# A minibinder against a ribonuclease P protein

The starting design is a 76-residue minibinder that lays its first helix against the ribonuclease P protein component from Planctomycetota, with loops and two further helices adding contacts around it.

Target sequence: MGSLSLIPPLRRWKEALLSDHRFPRSSRICRKSDFQVVFEHGVRCSTRHLRAVVHEAGRDESRLGLAVSRKVGNAVVRNRLKRRLREIFRCEKGASPCHRDMILIPRPGCSDLDFQSLKLQVVELLSRSVSSKASR

Starting design: QSPLDREDFRDFFIVVADAVNGGDSSVDDDGLDDSARAILEAAYAEASRRGRSSFDPDDEEVVEAAYRAYLRRRRQ

Structure prediction before any mutation:
């Protein structure tokens, strides 16, 4: 048995707080088939810099998926944008009237927004009512 | 249940490609199935025909090859 106990106790705690607190698996759309269901049955909505597909699946927790095109920027830019979107979703998902799966699809130019501008657009999408296509 | 149109497929393909290209992907590696593999194989084949060792999921020819593979699998 190795001596690997608490390898970075203080630094790991800090990194775990920033990382694990942001985006647990229960808040993620994790399976290809779940993404496919949202794309096939979801309702589309958008803002100036974000497209979204939203699906009410009767879950007890809202979940986020991301589809970030390379047209948005390089890997550093895209990963930063993904982190910002996950943080906003985690903090603001209570603005939605019901639990839902949401896929966010940034448009080119989205990565140039400051944090507050990006947050406002995500909150706008979270606040929208979702109805089945049959009821529209 | 109708297959995705090309525009919706493009967004879906970005998700699938992220699962295998590394980085901060939403989809777990074990969340991919045989249909995803067929899509990815078509994407790699198209990139290889053009002398590349990897594909760009925003390349229109790669997207088209992947989309045709998606449609073939849906027809079974």
């Amino acid at each position: 048995m190795g001596s690997l106990s608490l390898i970075p106790p203080l630094r790991r705690w800090k990194e775990a707080l920033l990382s694990d607190h942001r985006f647990p698996r229960s808040s993620r759309i994790c399976r290809k088939s779940d993404f496919q269901v949202v794309f096939e049955h979801g309702v589309r909505c958008s803002t100036r810099h974000l497209r979204a597909v939203v699906h009410e699946a009767g879950r007890d927790e809202s979940r986020l998926g991301l589809a970030v095109s390379r047209k948005v920027g390089n890997a550093v830019v895209r990963n930063r944008l993904k982190r910002r979107l996950r943080e906003i979703f985690r903090c603001e998902k209570g603005a939605s009237p019901c639990h839902r799966d949401m896929i966010l699809i940034p448009r080119p130019g989205c990565s140039d927004l400051d944090f507050q501008s990006l947050k406002l657009q995500v909150v706008e999408l979270l606040s929208r009512s979702v109805s089945s296509k049959a009821s529209r | 249940q109708s297959p995705l149109d090309r525009e919706d497929f493009r967004d879906f393909f970005i998700v699938v490609a992220d699962a295998v290209n590394g980085g901060d992907s939403s989809v777990d590696d074990d969340g991919l199935d045989d249909s995803a593999r067929a899509i990815l194989e078509a994407a790699y084949a198209e990139a290889s025909r053009r002398g590349r060792s990897s594909f760009d999921p925003d390349d229109e020819e790669v997207v088209e090859a992947a989309y045709r593979a998606y449609l073939r699998r849906r027809r079974q």

On binder helix 1, Phe12, Ile14 and Val15 cover a largely nonpolar patch that includes target Phe35, Phe39 and Ala67. Around them, binder Asp8, Asp11, Asp18, Asp24 and Asp28 form salt bridges with target Arg44, Arg51, Lys82, Arg86 and Arg25, respectively.

All structures and binding effects described here are computed and await experimental testing. Each variant is built from, and compared with, the template, meaning the best design so far.

## Helix 1 and the loop beside target Arg70

F55Q produces weaker predicted binding. Binder Phe55 only grazes target Arg70, and the glutamine keeps no steady contact, although binder Gln1 now meets target His41. So small a loss hardly explains the result; the ring may help to organize its own loop.

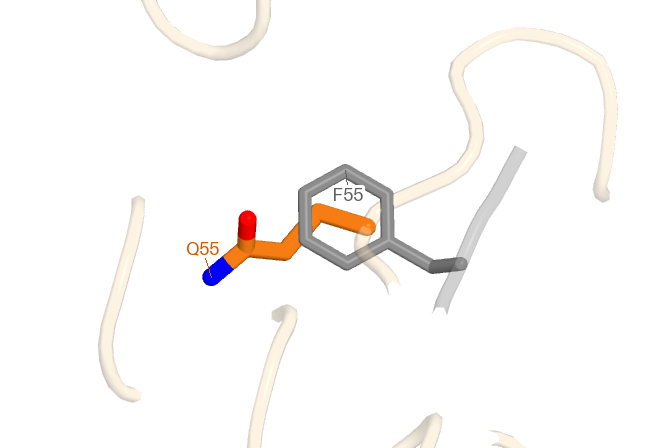
F55Q is shown with the old side chain gray and the new one orange; target residues, blue in close-ups, are here too distant to be drawn. Dashes in these pictures mark polar contacts in a single prediction; the text follows the consensus of the predictions, so the two can differ.

Taken on its own, F12H is predicted to disfavor binding strongly. Binder Phe12 rests against target Phe35, Gln36 and Phe39, whereas the histidine variant cannot be placed reliably on the target. A smaller, more polar ring is probably a poor match for this aromatic patch.

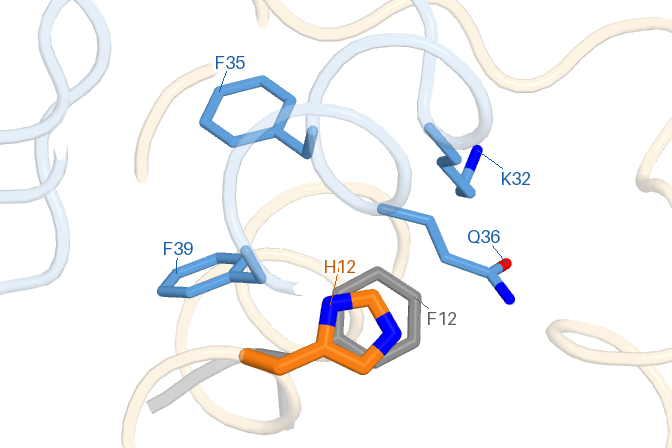
F12H is shown with target Lys32, Phe35, Gln36 and Phe39.

Under D8F+F12L, the modelled affinity falls sharply. Binder Leu12 keeps the partners of Phe12, while Phe8 trades the salt bridge to target Arg44 for packing against Phe39, Arg44 and Val53. Binder Pro57 also leaves target Arg70. The lost charge pair, the lost ring or both could be responsible.

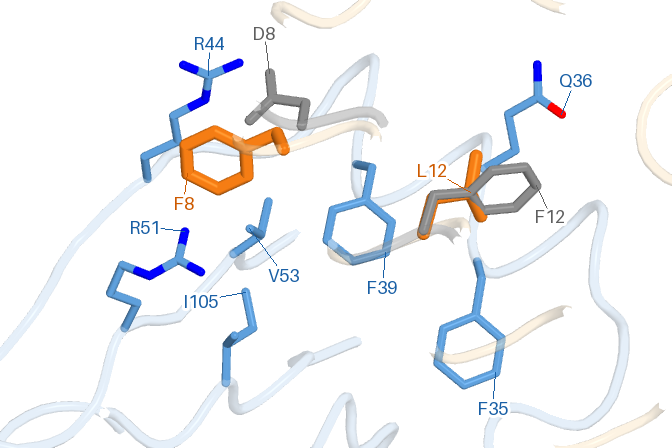
D8F+F12L is shown with target residues including Phe35, Phe39, Arg44 and Val53.

In terms of predicted binding, V15I is neither a clear gain nor a clear loss. Binder Val15 touches target Phe35 and Ala67, and isoleucine additionally reaches Phe39 and Ile103, while binder Ser26 engages target Arg28 and Ile29. The site seems to accept one more carbon without rewarding it, and the template keeps valine.

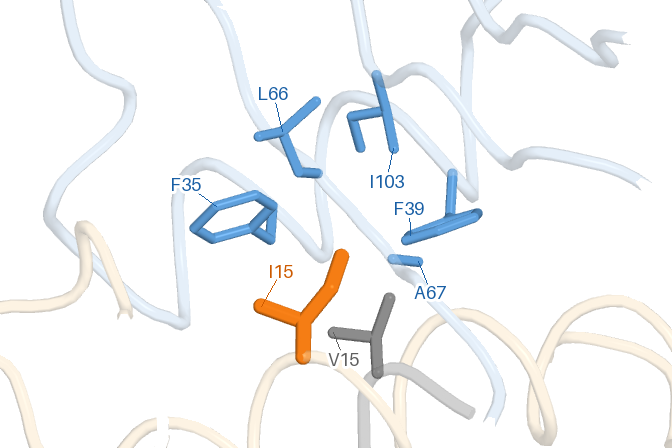
V15I is shown with target Phe35, Phe39, Leu66, Ala67 and Ile103.

I14D seems to hurt computed binding. Binder Ile14 lies against target Ala67 and Ser69, but aspartate only skims Ser69. Binder Asp58 loses its hold on target Ser69, Arg70 and Lys71, and new contacts, including a salt bridge from binder Asp56 to Arg70, apparently fail to compensate. A short, charged side chain is probably ill suited to covering an alanine.

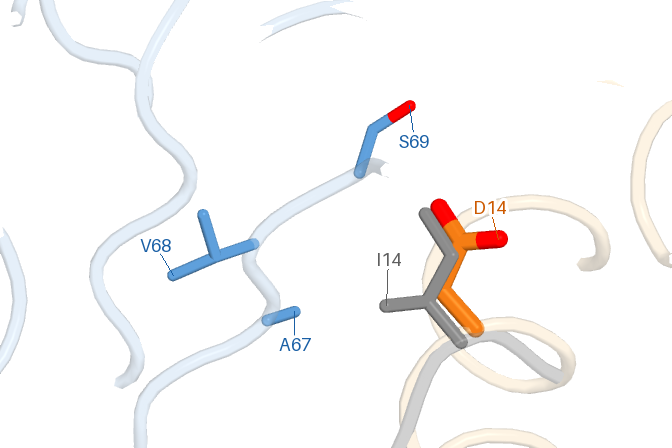
I14D is shown with target Ala67, Val68 and Ser69.

## Around the target helix bearing Lys32 and Phe35

A36M leaves predicted binding essentially unaltered. Ala36, in binder helix 2, sits against target Lys32, whereas methionine only brushes target Gln36. Elsewhere, binder Asp24 gains contact with target Asn79. The longer side chain appears to find no pocket to fill, and alanine stays.

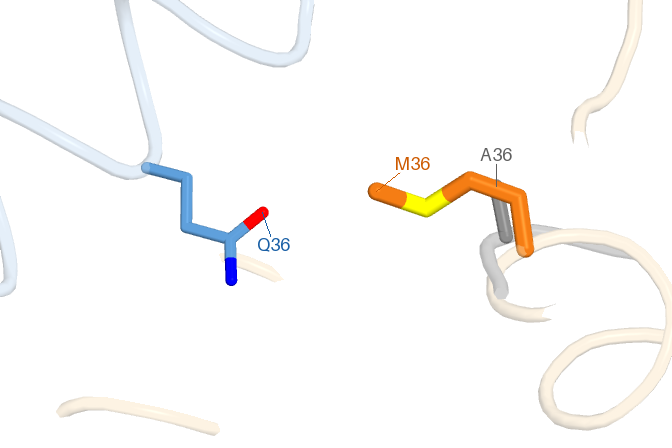
A36M is shown with target Gln36, the old binder laid onto the new pose.

By itself, V15F is expected to disfavor binding greatly. The binder's new ring keeps contact with target Phe35 but loses Ala67, and the binder shifts, its Asp56 pairing with target Arg70. Since isoleucine is tolerated here, phenylalanine probably exceeds the available space or has the wrong shape.

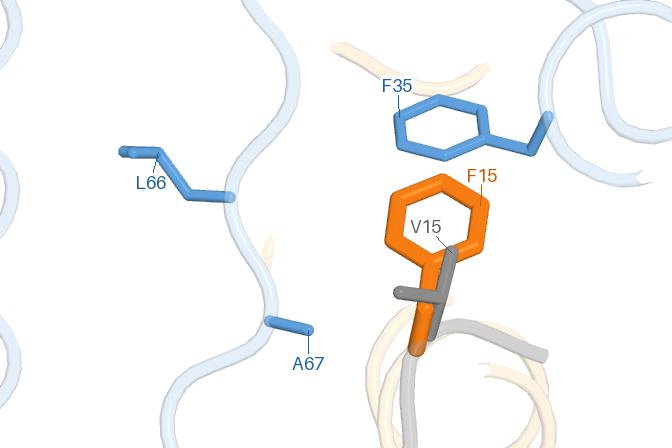
V15F is shown with target Phe35, Leu66 and Ala67, the old binder laid onto the new pose.

Under G31E+D58R, the computed affinity drops steeply. In the template, binder Gly31 lies just within reach of target Lys32, while binder Asp58 hydrogen-bonds to target Ser69 and the Arg70 backbone and leans on Lys71. The variant has no dependable bound arrangement. Arginine may be repelled by this basic stretch, and replacing glycine may strain the binder loop, but the effects cannot be separated.

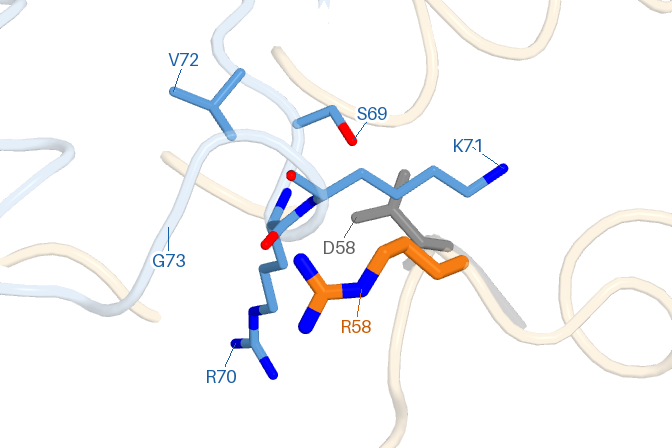
D58R is shown with target Ser69 through Gly73, the variant laid onto the earlier design's pose.

For predicted binding, S26Y is about level with the template. Binder Ser26 makes only glancing contacts, and tyrosine settles against target Arg28 and Arg86. An aromatic ring can lie along arginine side chains, but that appears to bring no net benefit here, so it is not kept.

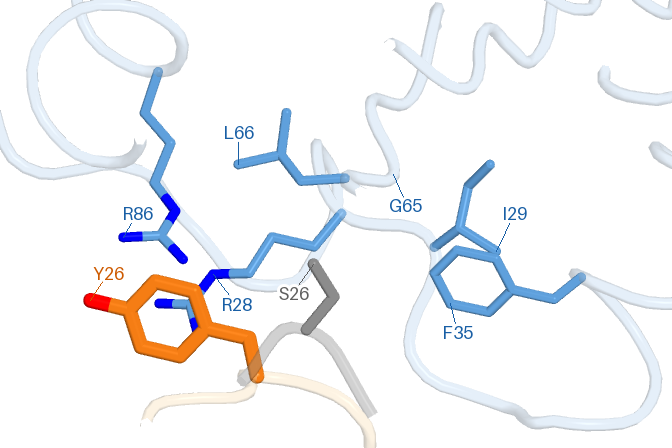
S26Y is shown with target residues including Arg28, Phe35 and Arg86.

S35E seems to help modelled binding. Ser35, in binder helix 2, has no steady partner, whereas glutamate lies along target Lys32 and forms a salt bridge with it. Binder Arg74 also gains a hydrogen bond to target Gln36. Greater reach and a complementary charge plausibly explain the gain, and S35E enters the template.

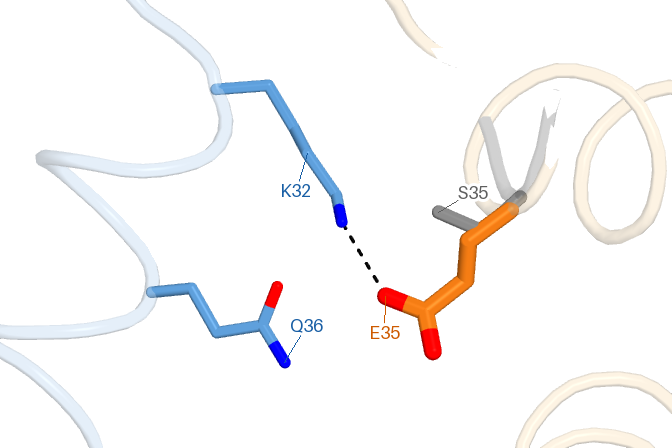
S35E is shown with target Lys32 and Gln36.

## The edge near target Glu40 and Arg44

What D8F produces is much weaker predicted binding. Binder Phe8 again exchanges the salt bridge for packing against target Phe39, Arg44 and Val53. The binder shifts, and although its Asp5 picks up Arg44, its Phe12 and Ser26 leave target Phe35 and its Asp18 leaves target Lys82. D8F could therefore account for the earlier result with D8F+F12L, though the effect of F12L alone remains unknown.

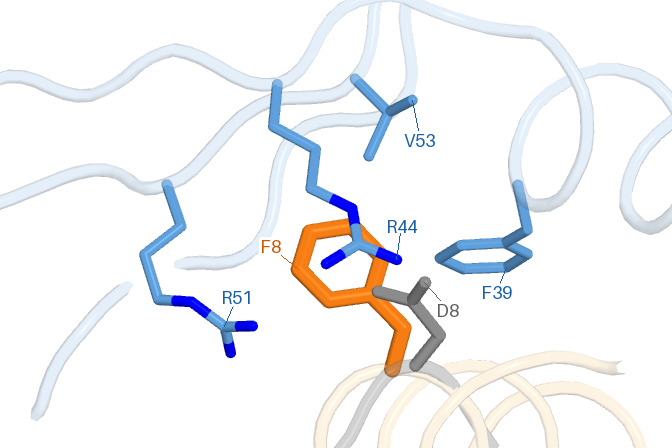
D8F is shown with target Phe39, Arg44, Arg51 and Val53.

Taken alone, D8Q appears to disfavor computed binding. Glutamine still touches target Arg44 but cannot form the salt bridge. Binder Val15 gains target Phe39, while binder Phe12 loses target Phe35 and binder Arg74 loses its bond to target Gln36. That both polar and aromatic replacements fall short suggests that the charge of Asp8 matters.

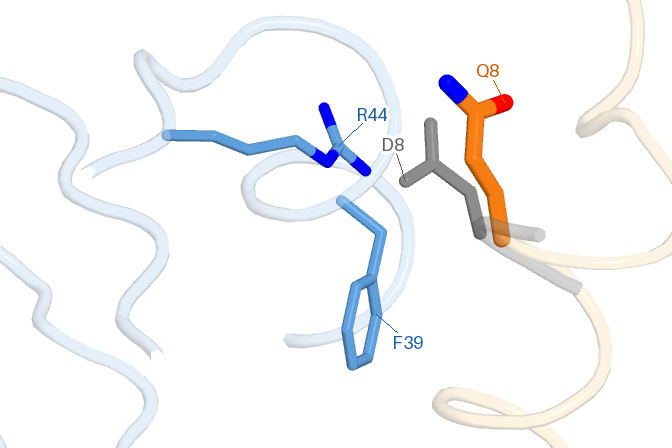
D8Q is shown with target Phe39 and Arg44.

With Y70E, the expected affinity moves far downward. Tyr70, in binder helix 3, has only slight contact with target Gln36 and Glu40, yet the variant cannot be positioned with any certainty. Repulsion from Glu40 or disturbed packing within the binder may be the cause; the contacts do not settle it.

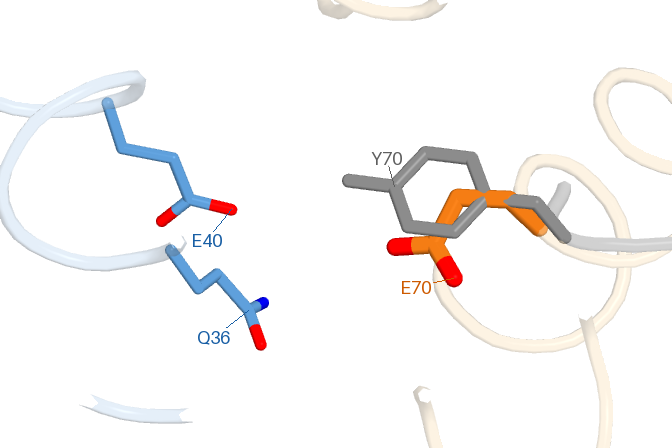
Y70E is shown with target Gln36 and Glu40.

## The central patch and its flanking loops

In predicted binding, V15A+V27L is a long step backward from the template. Binder Ala15 still meets target Phe35 and Ala67, but Leu27 lies against target Cys30 and Arg31, whereas Val27 touches Phe35. The binder shifts and loses contacts, including the salt bridge from its Asp28 to target Arg28. Poorer coverage of Phe35 is a plausible cause, to which either mutation could contribute.

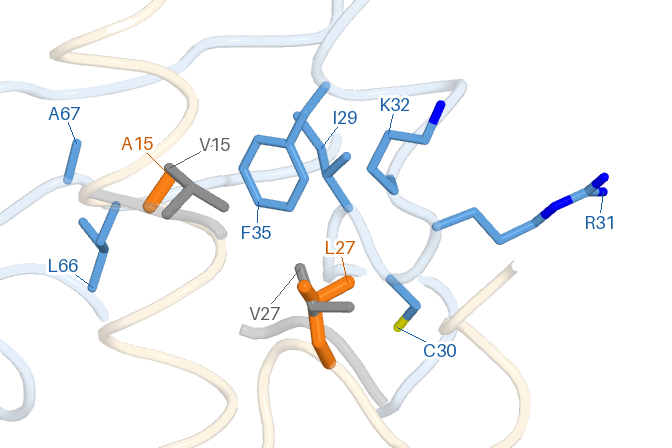
V15A+V27L is shown with target residues including Cys30, Arg31, Phe35 and Ala67.

D11Y+D56S seems to hurt modelled binding. Binder Tyr11 preserves packing against target Phe39 and Ile105, but a hydrogen bond replaces the salt bridge to Arg51. Binder residue 56 stays marginal to target Arg70, while binder Asp58 moves its packing from target Lys71 to Arg70. Both mutations remove an acid near an arginine, so either may matter.

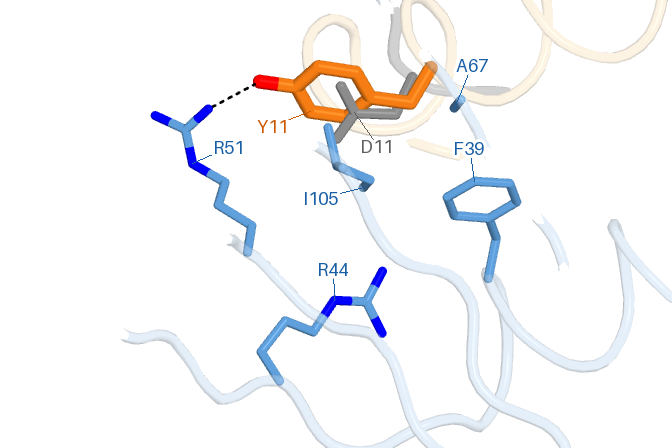
D11Y is shown with target residues including Phe39, Arg51 and Ile105.

S26D produces tighter predicted binding. In the template, binder Ser26 touches target Phe35 and makes a backbone hydrogen bond to Arg28. Aspartate keeps that bond, rests against target Phe23 and Arg28, and adds a salt bridge to Arg86. Binder Asp24 and Asp30 also gain contacts with target Asn79 and Arg31, respectively. Since tyrosine reaches the same arginines without benefit, charge is the likely advantage. S26D joins the template.

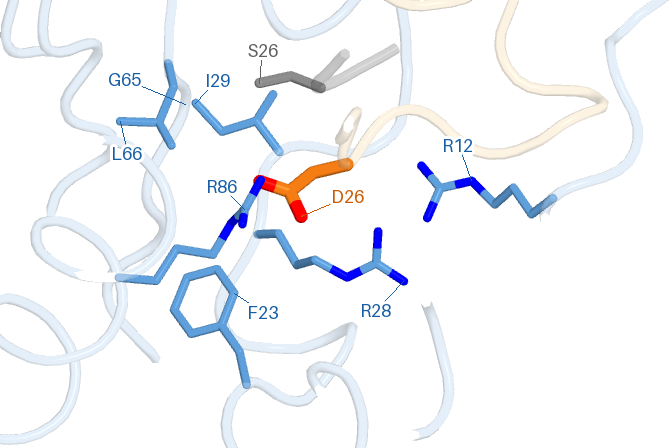
S26D is shown with target residues including Phe23, Arg28 and Arg86.

Taken as a pair, S2P+N21Q appears to favor computed binding. Binder Pro2 gives up the faint contact of Ser2 with target Glu40, and binder Gln21, like Asn21, only grazes target Arg70. These contacts do not explain the gain, and neither mutation can be credited alone. Both are carried forward.

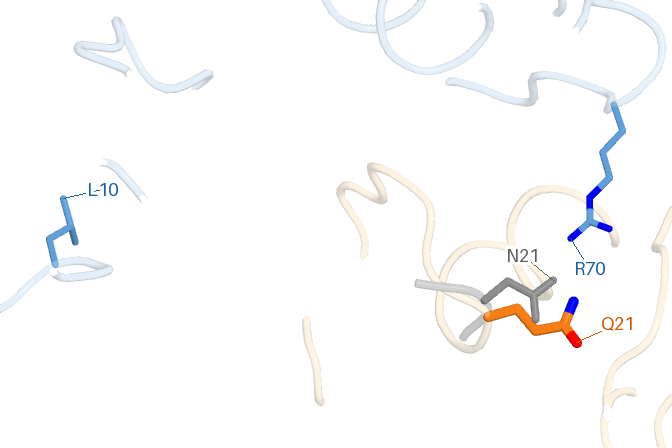
N21Q is shown with target Leu10 and Arg70.

## The whole interface

The best design carries S2P+N21Q+S26D+S35E and is predicted to bind far better than the starting design, through a well-defined modelled interface.

Final design: QPPLDREDFRDFFIVVADAVQGGDSDVDDDGLDDEARAILEAAYAEASRRGRSSFDPDDEEVVEAAYRAYLRRRRQ

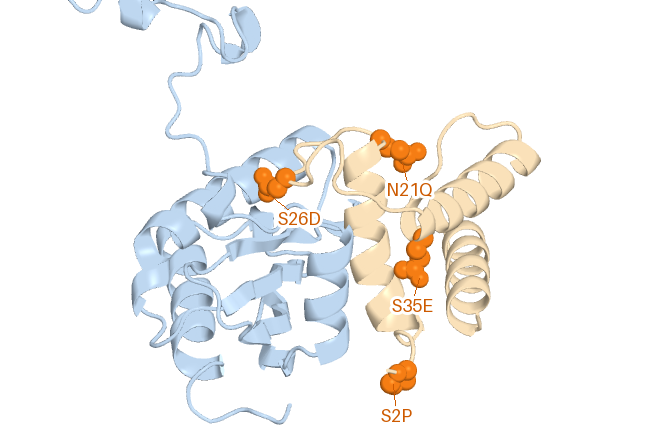
The final complex is shown with the target pale blue, the binder pale orange and the side chains that differ from the start as orange spheres.

The predictions favor a closely fitted nonpolar center over target Phe35, Phe39 and Ala67: phenylalanine at binder position 12, isoleucine at 14, and valine or isoleucine at 15. Around it, they favor acids that reach particular basic residues, with binder Asp8 at target Arg44, Asp26 at Arg86 and Glu35 at Lys32. Binder Asp11, Val27 and Asp58 also seem worth keeping, although that evidence comes from paired mutations.

They disfavor polar replacements in the center, an aromatic ring at binder position 15, and trading the Asp8 salt bridge for more packing. Acid at binder position 14 or 70 is also predicted to weaken binding, so even on this basic target, added negative charge is favored where it has a positive partner within reach.